The binder covered a patch of the chemotaxis protein CheW from Sporomusaceae made of strands, their neighbouring loops and a short helical stretch. Hydrophobic side chains lay there among charged and polar ones, facing the two helices of a 72-residue minibinder.

Target sequence: MIEEQVVIFRIQEEEYAIPMDAIKGIITPCEIITTPAAPDYLEGIIKKDGQIIPVVRLSAKFGLVGQKAEVCHVILVQIGSQEIGIAANGIIEKFRLTATCLDASTRGRSYLGSCIRGLGEIGNGNRVIILLDIAQVFSETELAIMRKLDH

Starting binder: SFDGLSKEEKKKSIKFLRRIKRAQRKKFKKFYTKYIEAGAKKDEEAYEYYLDLKDRFQDFIDWVNEMIKALQ

Backbone model:
Amino acid sequence: MIEEQVVIFRIQEEEYAIPMDAIKGIITPCEIITTPAAPDYLEGIIKKDGQIIPVVRLSAKFGLVGQKAEVCHVILVQIGSQEIGIAANGIIEKFRLTATCLDASTRGRSYLGSCIRGLGEIGNGNRVIILLDIAQVFSETELAIMRKLDH
Amino acid sequence: SFDGLSKEEKKKSIKFLRRIKRAQRKKFKKFYTKYIEAGAKKDEEAYEYYLDLKDRFQDFIDWVNEMIKALQ
Repeated sequence: MIEEQVVIFRIQEEEYAIPMDAIKGIITPCEIITTPAAPDYLEGIIKKDGQIIPVVRLSAKFGLVGQKAEVCHVILVQIGSQEIGIAANGIIEKFRLTATCLDASTRGRSYLGSCIRGLGEIGNGNRVIILLDIAQVFSETELAIMRKLDH
Repeated sequence: SFDGLSKEEKKKSIKFLRRIKRAQRKKFKKFYTKYIEAGAKKDEEAYEYYLDLKDRFQDFIDWVNEMIKALQ
């Protein structure tokens, strides 16, 4: 079990967490610019300080069935040299989460593969929290595609 | 693999995972009921939504069961 500061966010009926130290910022977007012929997981882009930041929809990346919810916030994360926005719907919560750490074999057997880093709970099981390994969510190929959006 | 955990650490992990499983099983039952109701109403959008949800929660429960078995 480890204890870690996280940001908790909701996608449909599930709650996910990202470590606070991976987060560069959280913004309320004025405009997300849609990009024709973009991958299904790309919500669009935002322009920040002369830079283009791709905004991704994790529900699409995970293949979740359901209605797209309105994007209320964008969680800015750094993955390697790439800054990426994660579309968030509704409440974003800071929390000191106690979670299991899963080894590579256990992660590989999960329904989300190596993207699940651990499992936490809040309120004695009332809320189950999926701790993400954000570096494992996107392949190098997907990251390369998103880098090319600058040109 | 849970190799290297003490007997007490294994017990704590199993207790934790059983709480996780109980919570997810409760949600599975809820989504299964809604899936059946959507089918009876011929509500295609709700049917596909709850079909996906119940299947994802069942997969989660199966995965937790494998972890508990590995700790025993």

All structures and binding effects here were model predictions, and experiments might show otherwise. Each round mutated the best design so far, called the incumbent.

## Round 1: A23L, E66N

The A23L and E66N variant was predicted to be a far worse binder than the incumbent, which stayed. In the first helix, A23 had only grazed target G125 and V128; in the second, E66 had formed a salt bridge with target R109. Asparagine lacks the charge for that pairing, but with no reliable pose for the variant, the cause remained open.

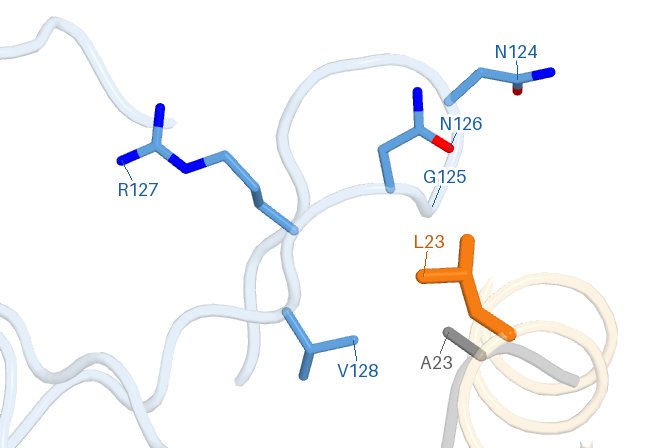
A23L is overlaid on the earlier pose near target G125, N126 and V128, with the old side chain gray, the new one orange and target residues blue. Here and below, any dashes link polar atoms that lie close in one sampled model; the text counts only contacts that most of the models share.

## Round 2: R19E, A23S

R19E with A23S probably left the binder holding CheW much less tightly, and both were dropped. Binder R19 had formed a salt bridge with target E121, so the reversed charge plausibly turned attraction into repulsion. The variant could not be placed reliably, and the serine's part was unknown.

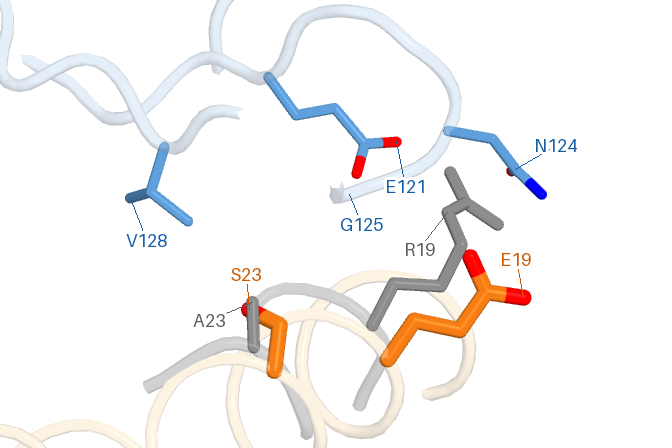
R19E and A23S are overlaid on the earlier pose near target E121, G125 and V128.

## Round 3: W63L, E66D

W63L and E66D made predicted binding much weaker and were discarded. In the second helix, W63 had lain against target L102, T106, R109, S110, I116 and L119, and hydrogen-bonded to the T106 backbone. The variant docked differently, with L63 on target A104 and R107, and D66 paired with R107. Losing the broad indole ring may have unseated this particular design.

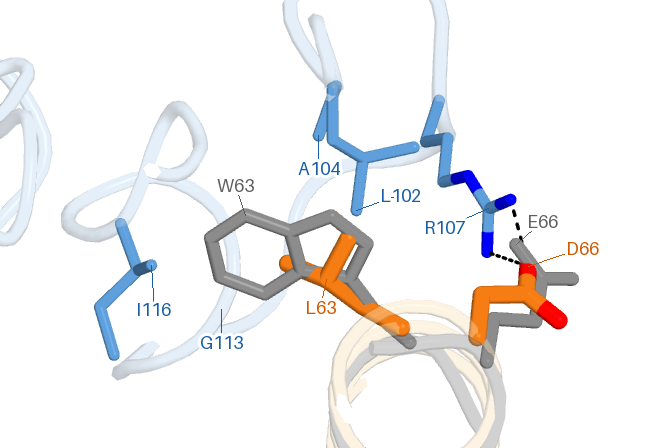
W63L and E66D appear near target L102, A104 and R107, with the old binder overlaid on the new pose.

## Round 4: S13Q, F16I

Introduced into the first helix, S13Q and F16I improved predicted affinity, and the variant became the incumbent. S13 had made no lasting contact, whereas the longer glutamine reached target M1 and T100 and hydrogen-bonded to the C101 backbone. I16 kept the phenylalanine's contacts with target M1, T100 and E121 but gave up L119 and G120. Binder L17 also settled on target T100, suggesting a closer fit there, though neither mutation was tested alone.

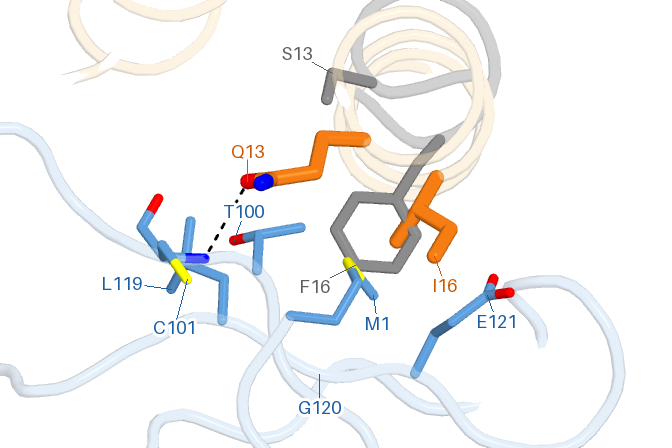
S13Q and F16I are shown with target M1, T100, C101 and E121.

## Round 5: I16R, R19Y, D52I, L53Y

For I16R, R19Y, D52I and L53Y, the prediction was a large regression, so the incumbent stood. The pose shifted: R16 took over the salt bridge to target E121, and Y19 moved onto target V128. I52 could not make the aspartate's hydrogen bond to the target V65 backbone, while Y53 left target E13 for A60, G63 and V65. Relocating the positive charge apparently did not make up for the rearrangement.

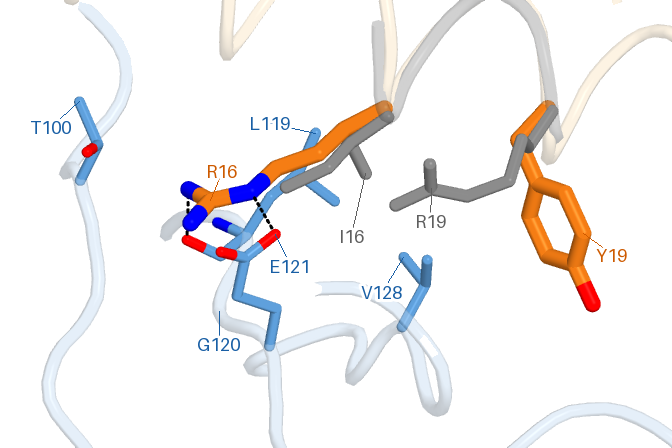
I16R and R19Y appear near target L119, E121 and V128, with the old binder overlaid on the new pose.

## Round 6: E45D, F57N

The E45D and F57N variant was a worse predicted binder than the incumbent and was set aside. Both mutations shortened side chains in the second helix. D45 lost the glutamate's hydrogen bond to target Q67, and N57 lost the ring's packing on target E14. Reduced reach at either site could explain the decline.

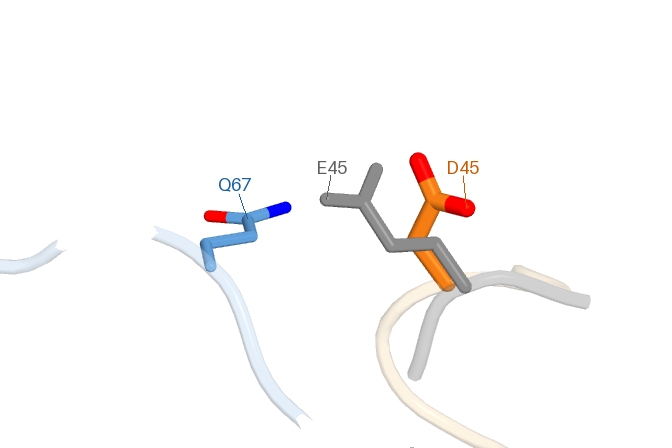
E45D is shown beside target Q67.

## Round 7: Q24Y, L53Y, W63L, E66D

Q24Y, L53Y, W63L and E66D probably left the binder gripping far more tightly, and all four were carried forward. Y24 rested on target V128, as the glutamine had. Y53 kept the leucine's contact with target E13 and added hydrogen bonds to Q12 and the E13 backbone, while nearby binder Y49 also engaged E13. Tyrosine suits such a polar edge because it can both pack and hydrogen-bond.

L63 retained only target L102, and D66 restored a salt bridge to target R109 that had faded in the incumbent. This same pair had fared badly in round 3, so its effect seemed to depend on the rest of the binder.

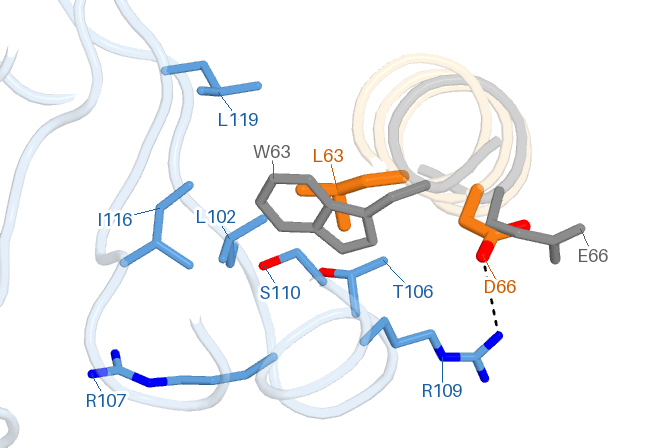
W63L and E66D are shown with target L102, T106, R109 and I116.

## Round 8: Q13Y, L63I

Q13Y and L63I made computed binding weaker and were not kept. Y13 preserved contacts with target M1 and T100 and added a hydrogen bond to the M1 backbone. I63 traded target L102 for the more polar T106, R109 and S110. Binder D52 and Y53 also lost hydrogen bonds to the target backbone, so no single cause stood out.

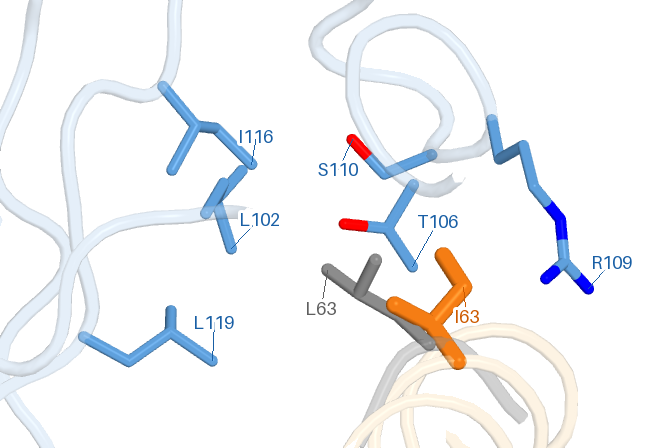
L63I is shown among target L102, T106, R109 and S110.

## Round 9: A23N, D52K

Introduced together, A23N and D52K raised predicted affinity and gave a new incumbent. Where alanine had hardly reached the target, N23 hydrogen-bonded to the backbone of target G125 and N126 and lay against V128. An amide is a natural partner for exposed backbone in a turn. K52 gave up the hydrogen bond to target V65, while its neighbour Y53 spread onto target E14 and L64. The asparagine offered the more visible explanation, but was not isolated.

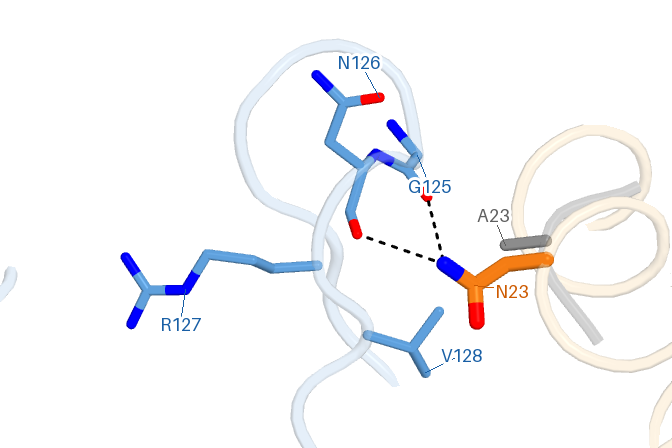
A23N is shown with target G125, N126 and V128.

## Round 10: I16A, L17V, R19Y, A70P

For I16A, L17V, R19Y and A70P, the forecast was a steep step back, and the incumbent remained. No dependable pose emerged. The first two mutations trimmed side chains that had covered target M1, E121 and T100, and the third removed the charge facing target E121. Proline may also have disturbed the end of the second helix, near target D103.

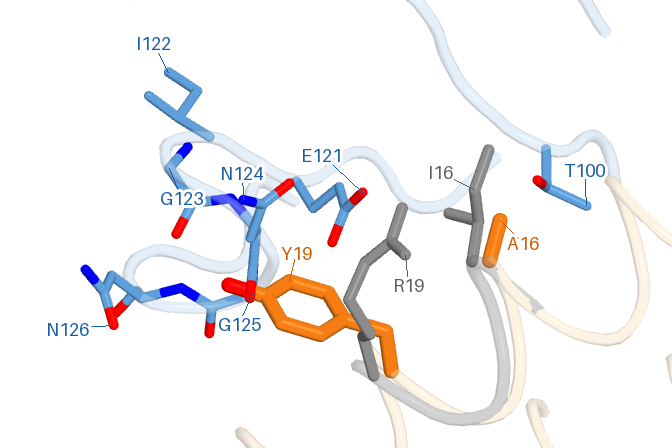
R19Y and I16A are overlaid on the earlier pose near target T100, E121 and N124.

## Round 11: I16Y, F31R, Y49L, R56K

The variant with I16Y, F31R, Y49L and R56K was modelled as a far worse binder and was rejected. Y16 gained hydrogen bonds to the backbone of target T98 and E121, but the pose shifted and binder N23 lost its own. R31 still touched target E13, whereas L49 let go of it. K56 moved to target Y111, abandoning the arginine's salt bridge to target E14 and hydrogen bond to target Y16. These losses presumably outweighed the gains.

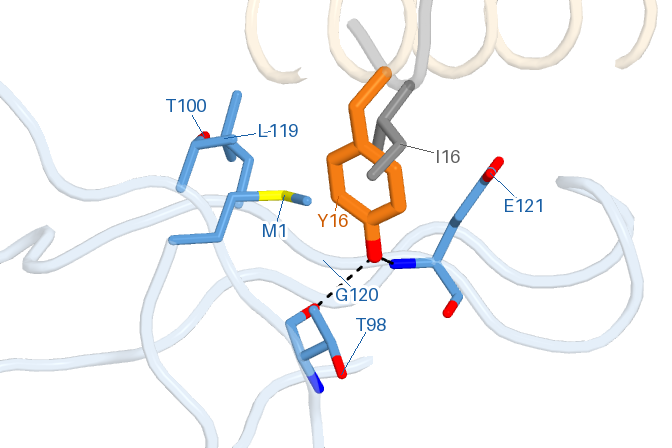
I16Y is shown with target M1, T98, T100 and E121.

## Round 12: I20Y, N23L, F57H, F60H

I20Y, N23L, F57H and F60H probably loosened binding greatly, and none was retained. Y20 kept target L119 and V128, but L23 could not make the asparagine's hydrogen bonds. Position 57 contributed little before or after. F60 had nestled among target L112, I116, L119 and I130; the more polar histidine turned to target E14 and Y111. Leaving that hydrophobic cluster was plausibly costly.

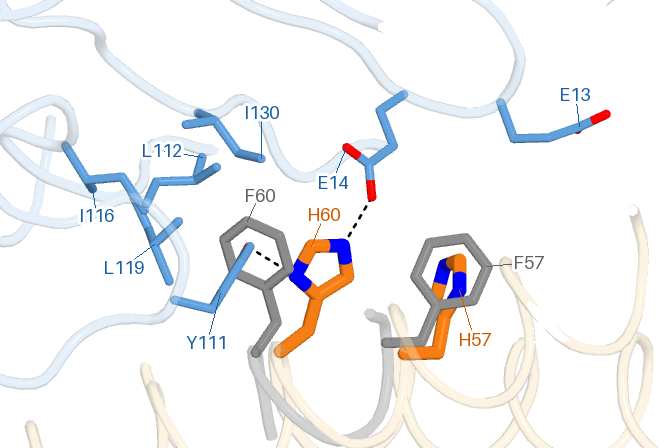
F60H and F57H are shown with target E14, Y111, L112, I116, L119 and I130.

## Round 13: Q13M, Y50N, K52H, Y53Q

Q13M, Y50N, K52H and Y53Q weakened predicted binding, leaving the incumbent in place. M13 matched the glutamine's contacts, position 50 stayed off the interface, and H52 gained a hydrogen bond to the target G63 backbone. Q53, however, lost the tyrosine's hold on target Q12, E13 and E14, and binder Y49 released E13 too. The missing ring seemed the likeliest cause.

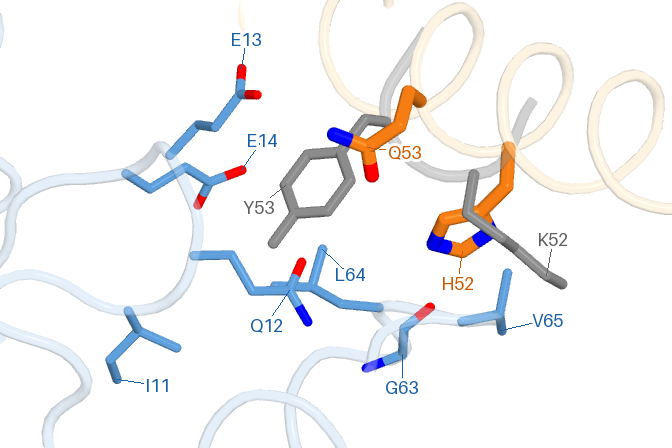
Y53Q and K52H are shown with target Q12, E13, E14, G63 and L64.

## Round 14: Y24W, E45D

Introducing Y24W and E45D lowered the expected affinity, so both were dropped. W24 extended from target V128 to L119 and I130 and hydrogen-bonded to target E14, while D45 lost a marginal contact with target Q67. Binder K12, R19 and Y53 each lost some packing, so the larger ring may have gained at other residues' expense.

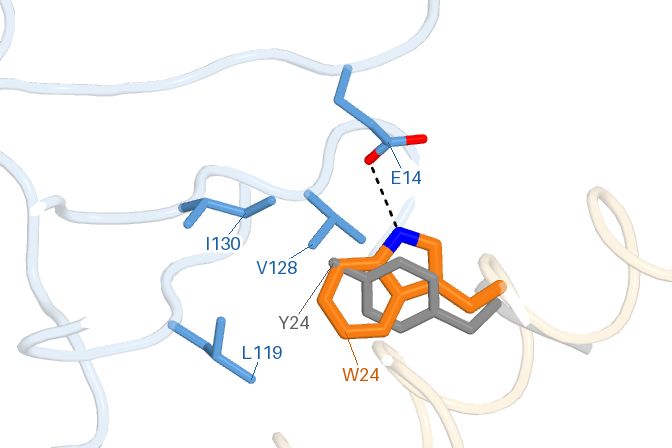
Y24W is shown with target E14, L119, V128 and I130.

## Round 15: E9Q, Y49L

For E9Q with Y49L, the prediction was a sharp decline, and the incumbent held. The variant had no trustworthy pose. Binder E9 had only brushed target M1, whereas Y49 had packed against and hydrogen-bonded to target E13. Leucine lacks that hydroxyl, and its second appearance in a poor variant cast suspicion on it.

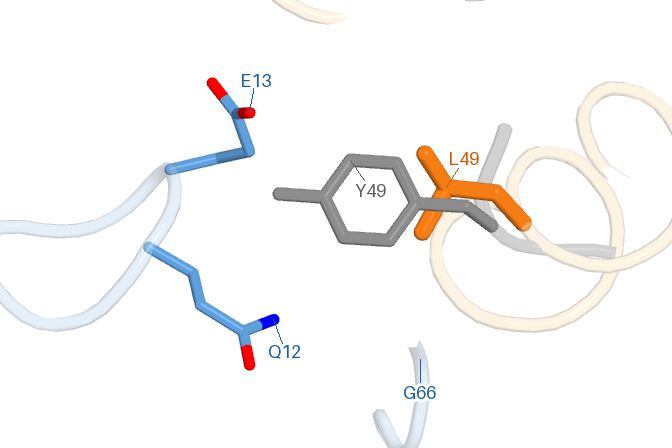
Y49L is overlaid on the earlier pose near target Q12, E13 and G66.

## Round 16: F2M, K12Y, Y24F, L63I

The F2M, K12Y, Y24F and L63I variant was predicted to bind about as well as the incumbent, which was kept. M2 lost contact with target D103, Y12 stayed on target M1, and F24 stayed on target V128, suggesting that the hydroxyl at 24 was dispensable. Unlike in round 8, I63 held target L102, and it also reached L112.

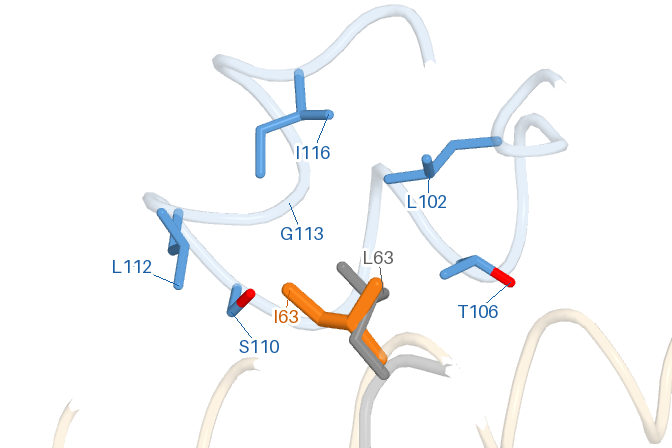
L63I is shown with target L102, L112 and I116.

## Round 17: F31R, F60Y

F31R and F60Y probably left the binder far more loosely attached, and were discarded. R31 replaced ring packing with a salt bridge to target E13, but binder Y49 lost its hold on that residue. Y60 kept only target I130 from the hydrophobic cluster. As with histidine, a polar group appeared to suit that site poorly.

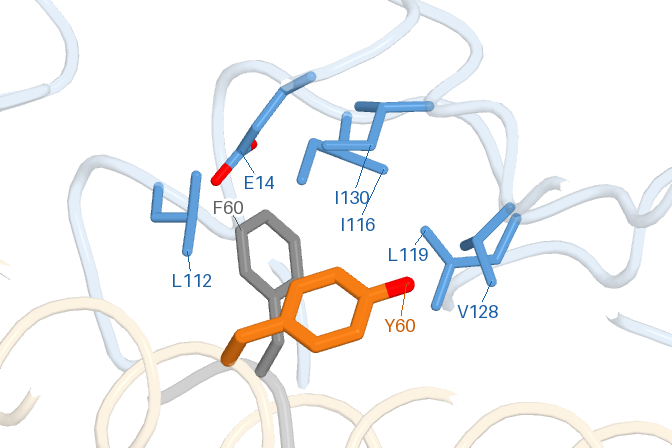
F60Y is shown with target L112, I116, L119 and I130.

## What the predictions favored

The best design came from round 9 and carried S13Q, F16I, A23N, Q24Y, D52K, L53Y, W63L and E66D. It was predicted to bind far better than the start, with a confidently modelled interface.

Final binder: SFDGLSKEEKKKQIKILRRIKRNYRKKFKKFYTKYIEAGAKKDEEAYEYYLKYKDRFQDFIDLVNDMIKALQ

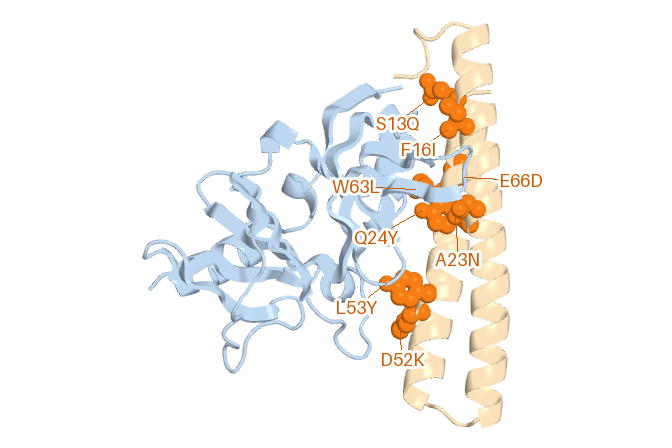
The final complex shows the target in pale blue, the binder in pale orange and the side chains changed from the start as orange spheres.

Along the first helix, the predictions favored Q13 and I16 over target M1, a positive R19 against target E121, hydrophobic I20 and an aromatic ring at 24 over target V128, and the N23 amide against the target G125–N126 backbone. Along the second, they favored Y49 and Y53 on the target Q12–E14 edge, R56 paired with target E14, and a nonpolar F60 in the target's hydrophobic cluster. Leucine or isoleucine at 63 could cover target L102, with an acidic residue at 66 facing target R109.

The predictions disfavored replacing R19, Y49 or the ring at 53, adding polarity at 60, and introducing F31R or E45D. Because mutations always arrived in groups, each of these preferences remained an inference.